The binder covers a mixed surface on the archaeal ribonuclease VapC, running from a charged helical patch across strands and loops to the N-terminal segment. It is a helical minibinder of 68 residues. All structures and contacts here are computed, and each effect on binding is a judgment drawn from how a structure prediction model rates the interface, with nothing measured.

Target sequence: MEDVGTVGAACVDTDIITDYLRGREPGKSAYAGWREKAEVFITSITAFELLLGANLSLKREERIIEVESLLDQHNILAFARDSAREAAEKGAELRVKGAMVDIRDLLNASICLSKGIPILTKNKAHYERIKELIVLTPNQSPLTTKS

Starting binder: MVEKILKILKKDPLKAAEQFIAFAKEYKANGGDPDDRPKDMRKLNKKVMKALIYRAGSPSLQRQIAHV

Predicted complex (target, then binder):
Amino acid sequence: MEDVGTVGAACVDTDIITDYLRGREPGKSAYAGWREKAEVFITSITAFELLLGANLSLKREERIIEVESLLDQHNILAFARDSAREAAEKGAELRVKGAMVDIRDLLNASICLSKGIPILTKNKAHYERIKELIVLTPNQSPLTTKS
Amino acid sequence: MVEKILKILKKDPLKAAEQFIAFAKEYKANGGDPDDRPKDMRKLNKKVMKALIYRAGSPSLQRQIAHV
């Protein structure tokens, strides 16, 4: 499965984008590198989280403009019926095992799974229990996935 | 049609992606619900996307496949 060459696309999780927007590592460099070398997708769950954070900010209007500008640059993947099927299947598997994850992470992962796209996140532990999901972290670049 | 595209996918991911996009458009044009596609069609969609991501690399086709 793992390609030691290149990875052409990823869904970029909220924590990575938040790092970028705040000038923090490791997400700042990870987002910039992936955006330069690969297709970056953003799920509607991640878009929701970014906009929620902006709406709660003391700098509300400034943060909303910032987030919307970033979202306009990328293809947003919707939570749809295929995502719901994935979420239900994976959620049932996890519940049976007593290993349920946060609903936000499950829905986010399910969009990625329904499209066959890996997720890039600092929080590998949040996603590693979800079967078949390919999880990439900031120490992996689109030009090589071996470290 | 699914099996035809699967065979093409083994050798030519870009052509398979183009054929899947055309297939998805025809499915919709013939009254198919893009939100309720057959299981084999949904699985093929994912396989085509994975091939574009890991083997061929085409941002334009990746974006199109993501939104069929």
């Amino acid at each position: 499965m793992e390609d030691v060459g290149t990875v052409g696309a990823a869904c970029v999780d909220t924590d990575i984008i938040t790092d970028y927007l705040r000038g923090r590592e490791p997400g700042k460099s990870a987002y910039a590198g992936w955006r330069e070398k690969a297709e970056v997708f953003i799920t509607s769950i991640t878009a929701f989280e970014l906009l929620l954070g902006a709406n709660l900010s003391l700098k509300r209007e400034e943060r909303i403009i910032e987030v919307e500008s970033l979202l306009d640059q990328h293809n947003i993947l919707a939570f749809a019926r295929d995502s719901a099927r994935e979420a239900a299947e994976k959620g049932a598997e996890l519940r049976v095992k007593g290993a349920m994850v946060d609903i936000r992470d499950l829905l986010n992962a399910s969009i990625c799974l329904s499209k066959g796209i890996p997720i890039l996140t600092k929080n590998k532990a949040h996603y590693e229990r979800i079967k078949e999901l390919i999880v990439l972290t900031p120490n992996q670049s689109p030009l090589t996935t071996k470290s | 049609m699914v099996e035809k595209i699967l065979k093409i996918l083994k050798k030519d991911p870009l052509k398979a992606a183009e054929q899947f996009i055309a297939f998805a458009k025809e499915y919709k044009a013939n009254g198919g619900d893009p939100d309720d596609r057959p299981k084999d069609m949904r699985k093929l969609n994912k396989k085509v996307m994975k091939a574009l991501i890991y083997r061929a690399g085409s941002p334009s086709l990746q974006r199109q496949i993501a939104h069929v």

The first candidate combines D36Y, R42Y and I53M. The binder's loop residue Asp36 forms salt bridges with target Arg81 and Arg85, while in helix 3 its Arg42 pairs with target Asp82 and its Ile53 packs against target Val7, Ile117 and Pro118. The result is a far poorer predicted binder than the start. The model cannot place it reliably, perhaps because charge pairing and hydrophobic fit are disturbed together.

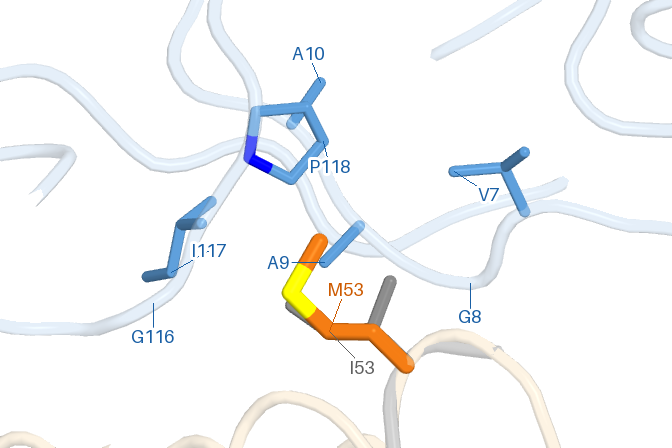
I53M laid onto the earlier pose, with the old side chain gray, the new one orange, and target residues including Val7, Ile117 and Pro118 blue. The close-ups each come from a single predicted structure, whose polar contacts are dashed; the text counts only contacts that most of the models share.

Next come M49K, Y54V and P59N. Binder Met49 rests on target Lys115 and Ile117, Tyr54 on target Val7, Pro118 and Ile134, and Pro59, in helix 4, grazes target Glu39. This is a poorer predicted binder, with no dependable pose. Charging one packing residue while shrinking another may cost hydrophobic contact.

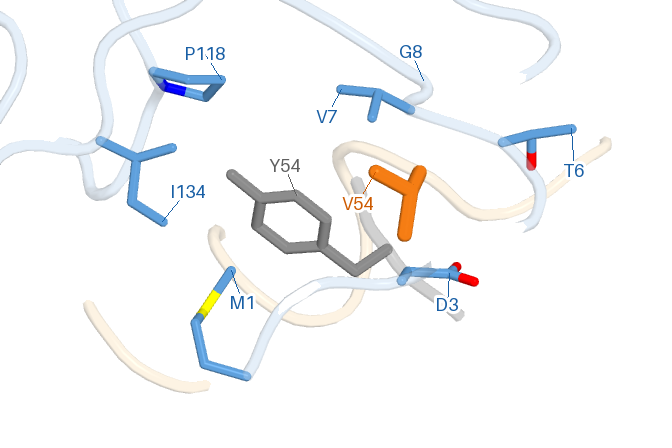
Y54V laid onto the earlier pose, near target Val7, Pro118 and Ile134.

K50Q changes a helix 3 lysine lying against target Gly116. Predicted binding is about the same, so the start remains the best design so far. The glutamine rests on the same glycine, suggesting that this contact needs no positive charge.

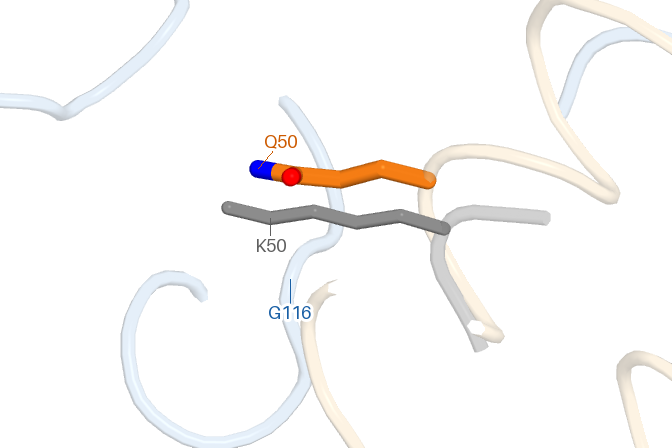
K50Q beside target Gly116.

Another candidate brings together Q19E, D35N and K50T. Binder Gln19, in helix 2, has no steady target contact, loop residue Asp35 brushes target Arg81 and Arg85, and Lys50 lies on target Gly116. It is a far better predicted binder, and all three substitutions are carried forward. The pose shifts: Asn35 packs on target Ala80 and hydrogen bonds to target Lys115, and the backbone of binder residues 35 to 37 hydrogen bonds to target Asp82. Thr50 grazes target Ile134, and Glu19 still has no steady partner. A better seated loop is a plausible cause, though no substitution is isolated.

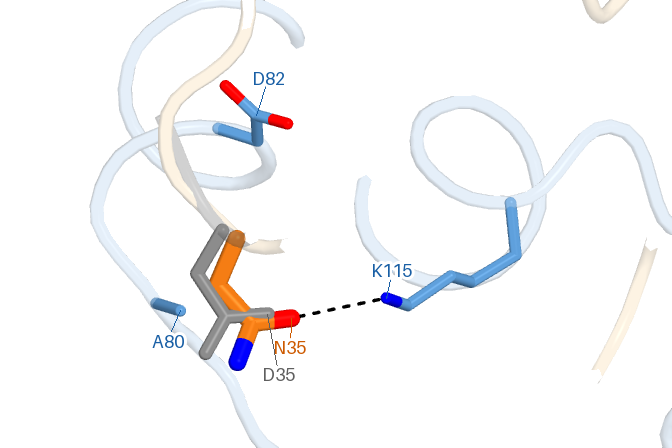
D35N with the old binder laid onto the new pose, near target Ala80, Asp82 and Lys115.

R42Y is then tried alone. In the new pose, binder Arg42 packs on target Asp82 and Arg85 and forms salt bridges with target Glu86 and Glu89. The candidate is a poorer predicted binder than the best design so far. Tyrosine keeps the packing but loses the salt bridges, so charge probably matters here.

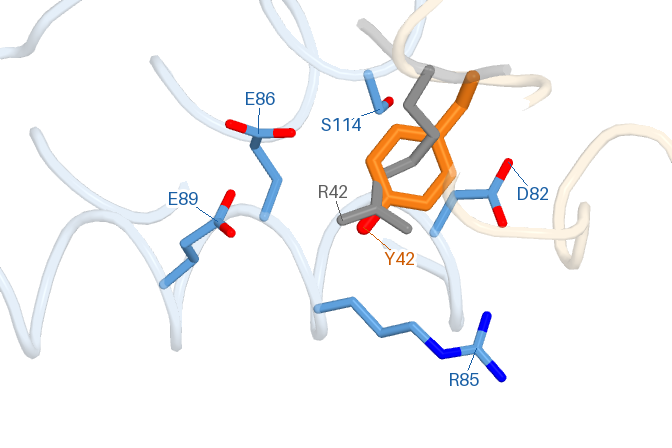
R42Y among target Asp82, Arg85, Glu86 and Glu89.

D36H and Y54H replace the binder aspartate paired with target Arg81 and Arg85 and the tyrosine lying on target Val4 and Ile134. Together they make a poorer predicted binder. His36 hydrogen bonds to both arginines, a likely weaker arrangement than charge pairing. His54 keeps target Val4 and reaches the backbone of target Asp3, but leaves Ile134.

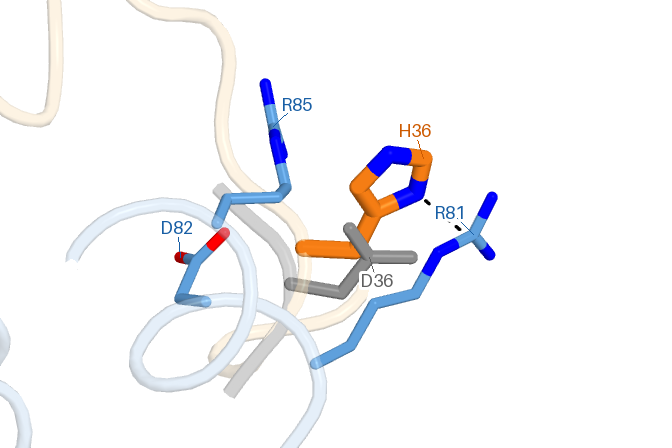
D36H beside target Arg81, Asp82 and Arg85.

K43L and Y54V both fall in helix 3, where Lys43 only skims target Glu132 and Tyr54 covers target Val4 and Ile134. This too is a poorer predicted binder. Leu43 remains marginal, and Val54 touches target Glu2 instead of the hydrophobic pair, possibly because it is too short to cover them.

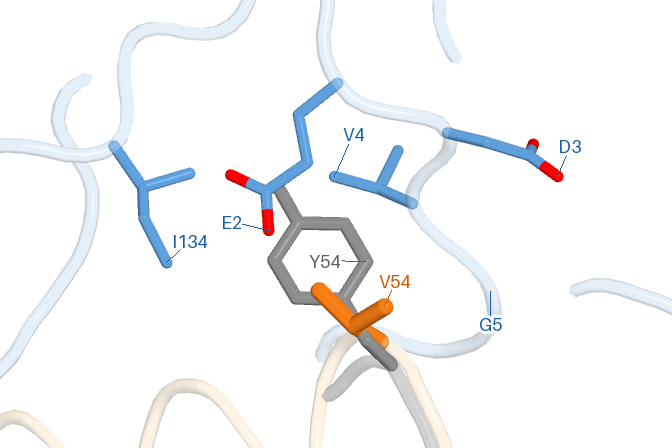
Y54V near target Glu2, Val4 and Ile134.

The next candidate carries R37Q, L52I and Q62L. Binder Arg37 bonds through its backbone to target Asp82, Leu52 hardly reaches target Thr6, and Gln62 in helix 4 hydrogen bonds to the backbone of target Thr6 and Gly8. It is a far poorer predicted binder and finds no trustworthy pose. Leucine's side chain cannot make glutamine's hydrogen bonds, which may be part of the reason.

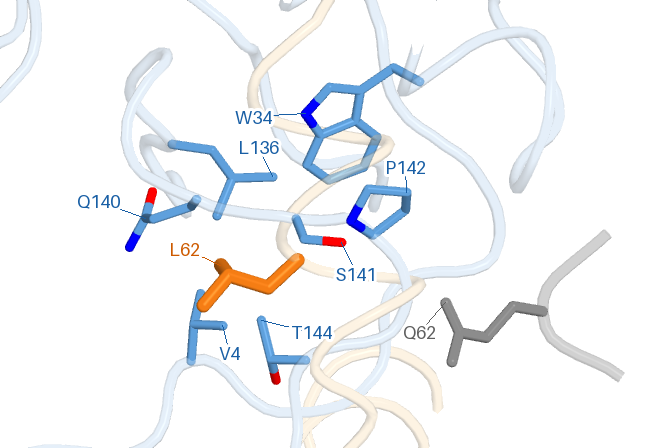
Q62L laid onto the earlier pose, with target Val4, Trp34 and Pro142 among the residues drawn.

K46R comes paired with T50K in helix 3. Binder Lys46 forms salt bridges with target Glu86 and Glu132, close to the like charge of target Lys90, while Thr50 grazes target Ile134. The pair gives a better predicted binder and becomes the best design so far. Arg46 keeps the salt bridges and adds packing and a hydrogen bond to the backbone of target Leu113, and the restored Lys50 packs on target Ile134. Longer reach could be helping at either position.

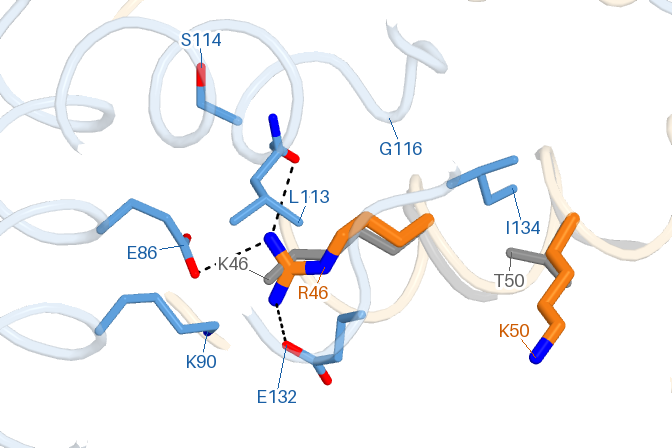
K46R and T50K near target Glu86, Leu113, Glu132 and Ile134.

P59Q replaces a helix 4 proline that packs on target Thr6. This single substitution yields a better predicted binder and is kept. Gln59 lies along target Thr6, Val7 and Gly8 and hydrogen bonds to the backbone of target Val7 and Lys37. A long side chain ending in an amide seems well suited to exposed backbone, which proline's ring cannot hydrogen bond to.

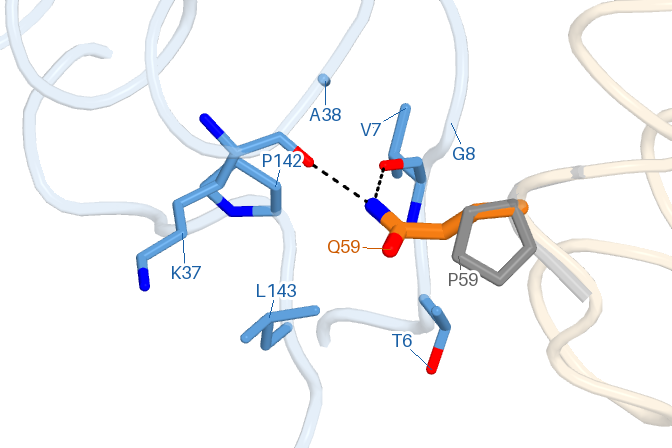
P59Q beside target Thr6, Val7, Gly8 and Lys37.

N35Q, R42F and Q59N follow. Binder Asn35 bonds to target Asp82 and Lys115, Arg42 pairs with target Glu86 and Glu89, and Gln59 bonds to the backbone of target Val7 and Lys37. Against the best design so far, this is a far poorer predicted binder. Gln35 holds the loop's backbone contact but loses target Lys115, Phe42 packs without salt bridges, and Asn59 only rests on target Gly8. Asparagine appears too short at 59, although all three losses may count.

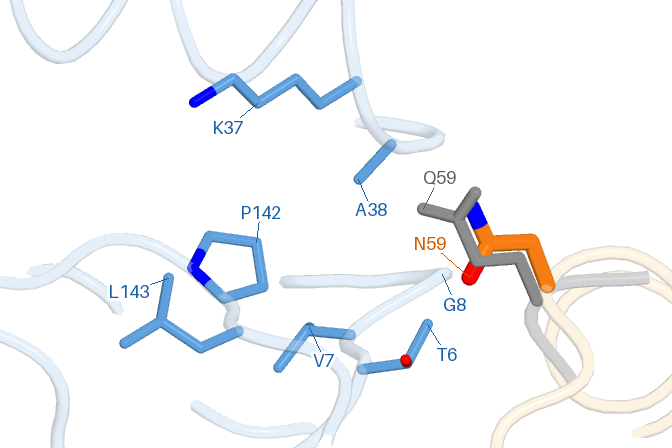
Q59N near target Val7, Gly8 and Lys37.

D36Y and R46M replace binder residues that pair with target Arg85 and with target Glu86 and Glu132, respectively. The outcome is a poorer predicted binder. Tyr36 packs on target Arg81 and Arg85 and hydrogen bonds to the former, while Met46 lies on target Leu113 and Gly116. Packing apparently does not repay the lost salt bridges.

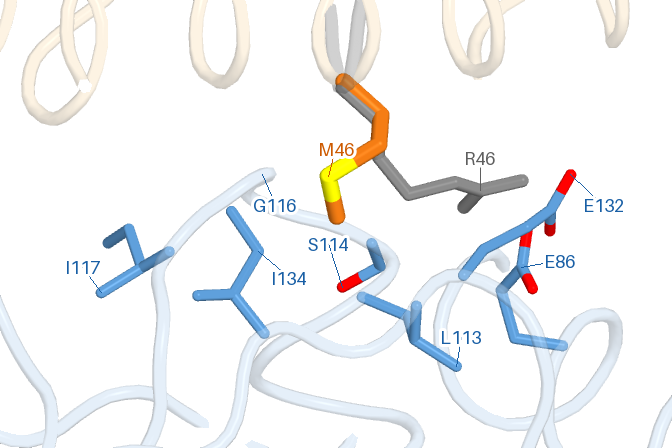
R46M among target Glu86, Leu113, Gly116 and Glu132.

Then come N45D, R63K and A66Y. In helix 3, Asn45 hydrogen bonds to the backbone of target Lys115; in helix 4, Arg63 lies on target Glu39 and Ala66 on target Phe41 and Ile117. The combination is a far poorer predicted binder. Tyr66 gains contacts with target Gly8, Ala9 and Glu39, but Asp45 and Lys63 scarcely touch the target. Aspartate cannot donate asparagine's hydrogen bond, and the bulky tyrosine may disturb the seating of the helix.

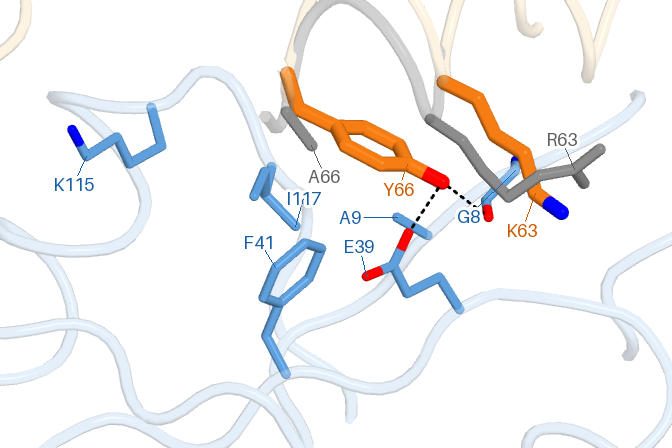
A66Y and R63K near target Gly8, Glu39, Phe41 and Ile117.

Q62F and R63K alter binder neighbors that bond to the backbone of target Thr6 and Gly8 and pack on target Glu39, respectively. Again the candidate is a far poorer predicted binder. Phe62 packs on target Gly8, Ala9 and Pro118 without hydrogen bonding, and Lys63 moves to target Gly8 and Ala38. Losing the amide at 62 would fit the earlier leucine result, but R63K recurs too, so the cause stays open.

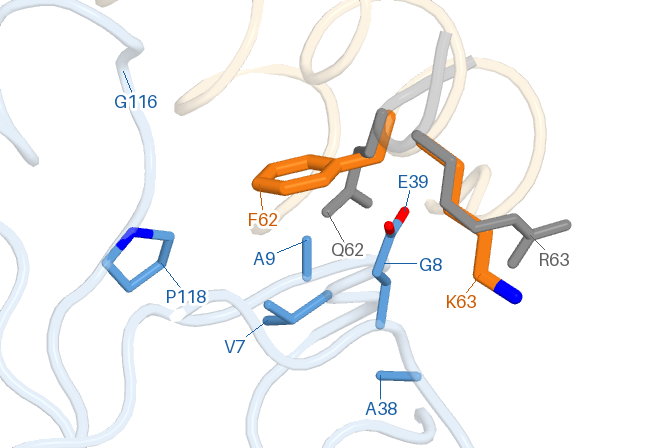
Q62F and R63K near target Gly8, Ala9, Glu39 and Pro118.

N35D and A66V change the binder asparagine bonded to target Asp82 and Lys115 and the alanine on target Phe41 and Ile117. As a predicted binder it is roughly level with the best design so far, which stays in place. Asp35 keeps the backbone bond and forms a salt bridge with target Lys115, while Val66 retains only target Phe41. Unless the effects cancel, both are tolerated, which cautions against crediting Asn35 alone for the earlier gain.

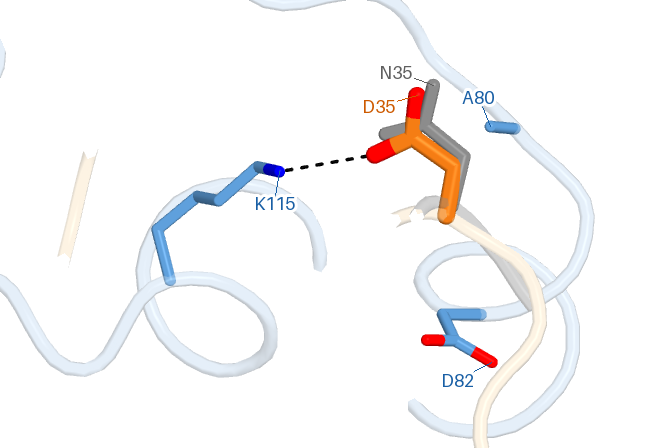
N35D beside target Ala80, Asp82 and Lys115.

N35D is also tried with Q59P and H67S. Binder Asn35 holds target Asp82 and Lys115, Gln59 holds the backbone of target Val7 and Lys37, and His67 in helix 4 packs on target Phe41 and hydrogen bonds to target Glu39. This makes a far poorer predicted binder. Asp35 behaves as before, but Pro59 touches only target Thr6 and Ser67 just brushes target Phe41. The weakened helix 4 contacts are the likelier cause.

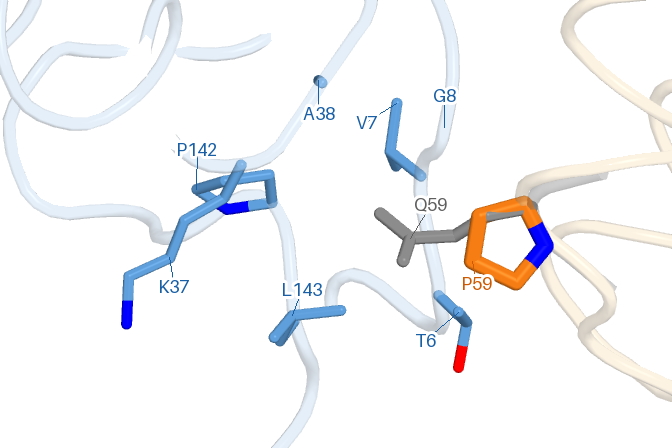
Q59P near target Thr6, Val7, Gly8 and Lys37.

K39P, K43M and R46F all alter helix 3. There, Lys39 packs on target Glu89, Lys43 now pairs with target Glu132, and Arg46 bridges target Glu86 and Glu132. The candidate is a poorer predicted binder. Pro39 and Met43 have no steady target contact, and Phe46 merely rests on target Glu132. Stripping positive charge from a face opposite glutamates probably explains it, and proline may also strain the helix.

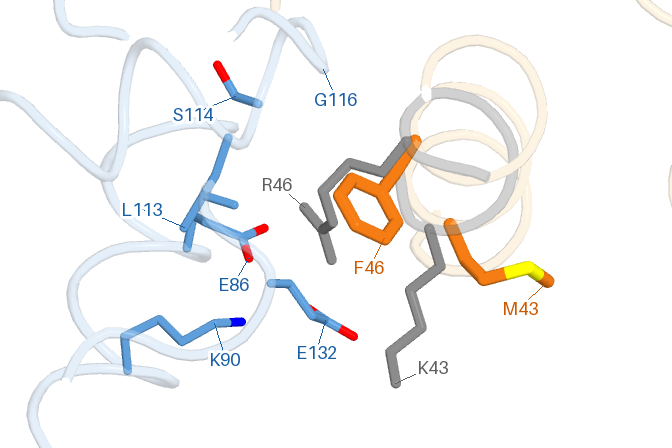
R46F and K43M near target Glu86, Leu113 and Glu132.

R42H replaces the binder arginine that packs on target Asp82 and Ser114 and pairs with target Glu86 and Glu89. It gives a poorer predicted binder. His42 hydrogen bonds to target Glu86 and still touches Ser114, but forms no salt bridge. As with tyrosine, a largely neutral ring seems an inadequate stand-in for a long, positive side chain.

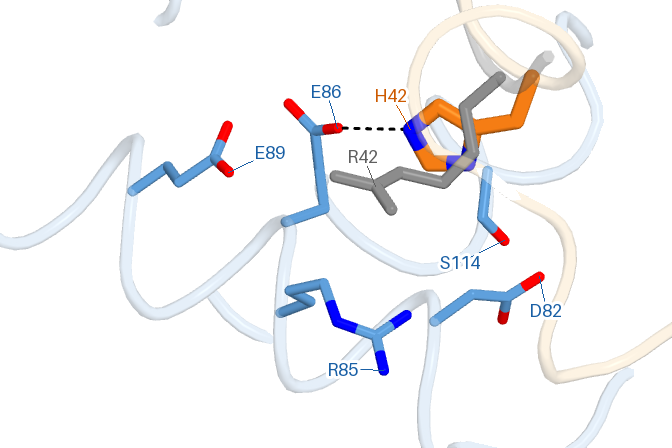
R42H among target Asp82, Glu86, Glu89 and Ser114.

The best design overall is the P59Q candidate, which differs from the start by Q19E, D35N, K46R and P59Q. It is a far better predicted binder than the start, with a confidently modelled interface.

Final binder: MVEKILKILKKDPLKAAEEFIAFAKEYKANGGDPNDRPKDMRKLNRKVMKALIYRAGSQSLQRQIAHV

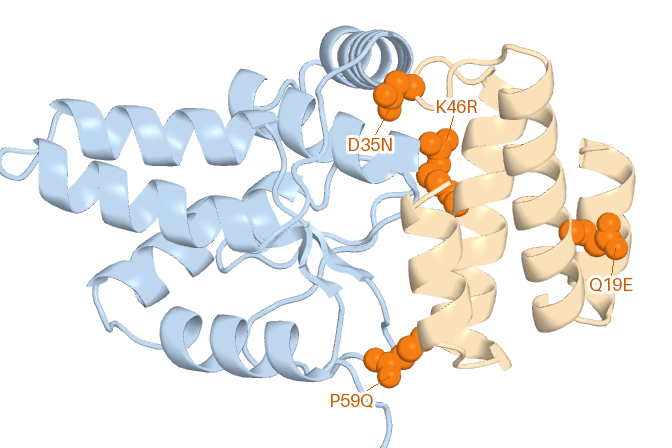
The whole final complex, with the target pale blue, the binder pale orange, and side chains that differ from the start as orange spheres.

The predictions favor a binder that matches each part of this surface. Facing target Glu86, Glu89 and Glu132, they favor long positive side chains, especially arginine at binder positions 42 and 46. In the loop they favor Asp36 opposite target Arg85, and asparagine or aspartate at 35, reaching target Lys115 while the backbone bonds to target Asp82. Along the exposed backbone of the target's N-terminal segment, they favor glutamine at binder positions 59 and 62.

Between these polar anchors, the modelled interface uses hydrophobic packing: binder Ile53 on target Val7 and Pro118, Tyr54 on target Ile134, and a small residue at 66 beside His67 on target Phe41. Binder position 50 looks fairly permissive. The predictions disfavor trading salt bridges for rings or hydrophobic side chains, shortening residues 54, 59 or 67, and putting a hydrophobic residue at 62 or a bulky one at 66. The evidence is most direct for Arg42 and Gln59, where single substitutions change predicted binding, while the other preferences rest mainly on combined substitutions.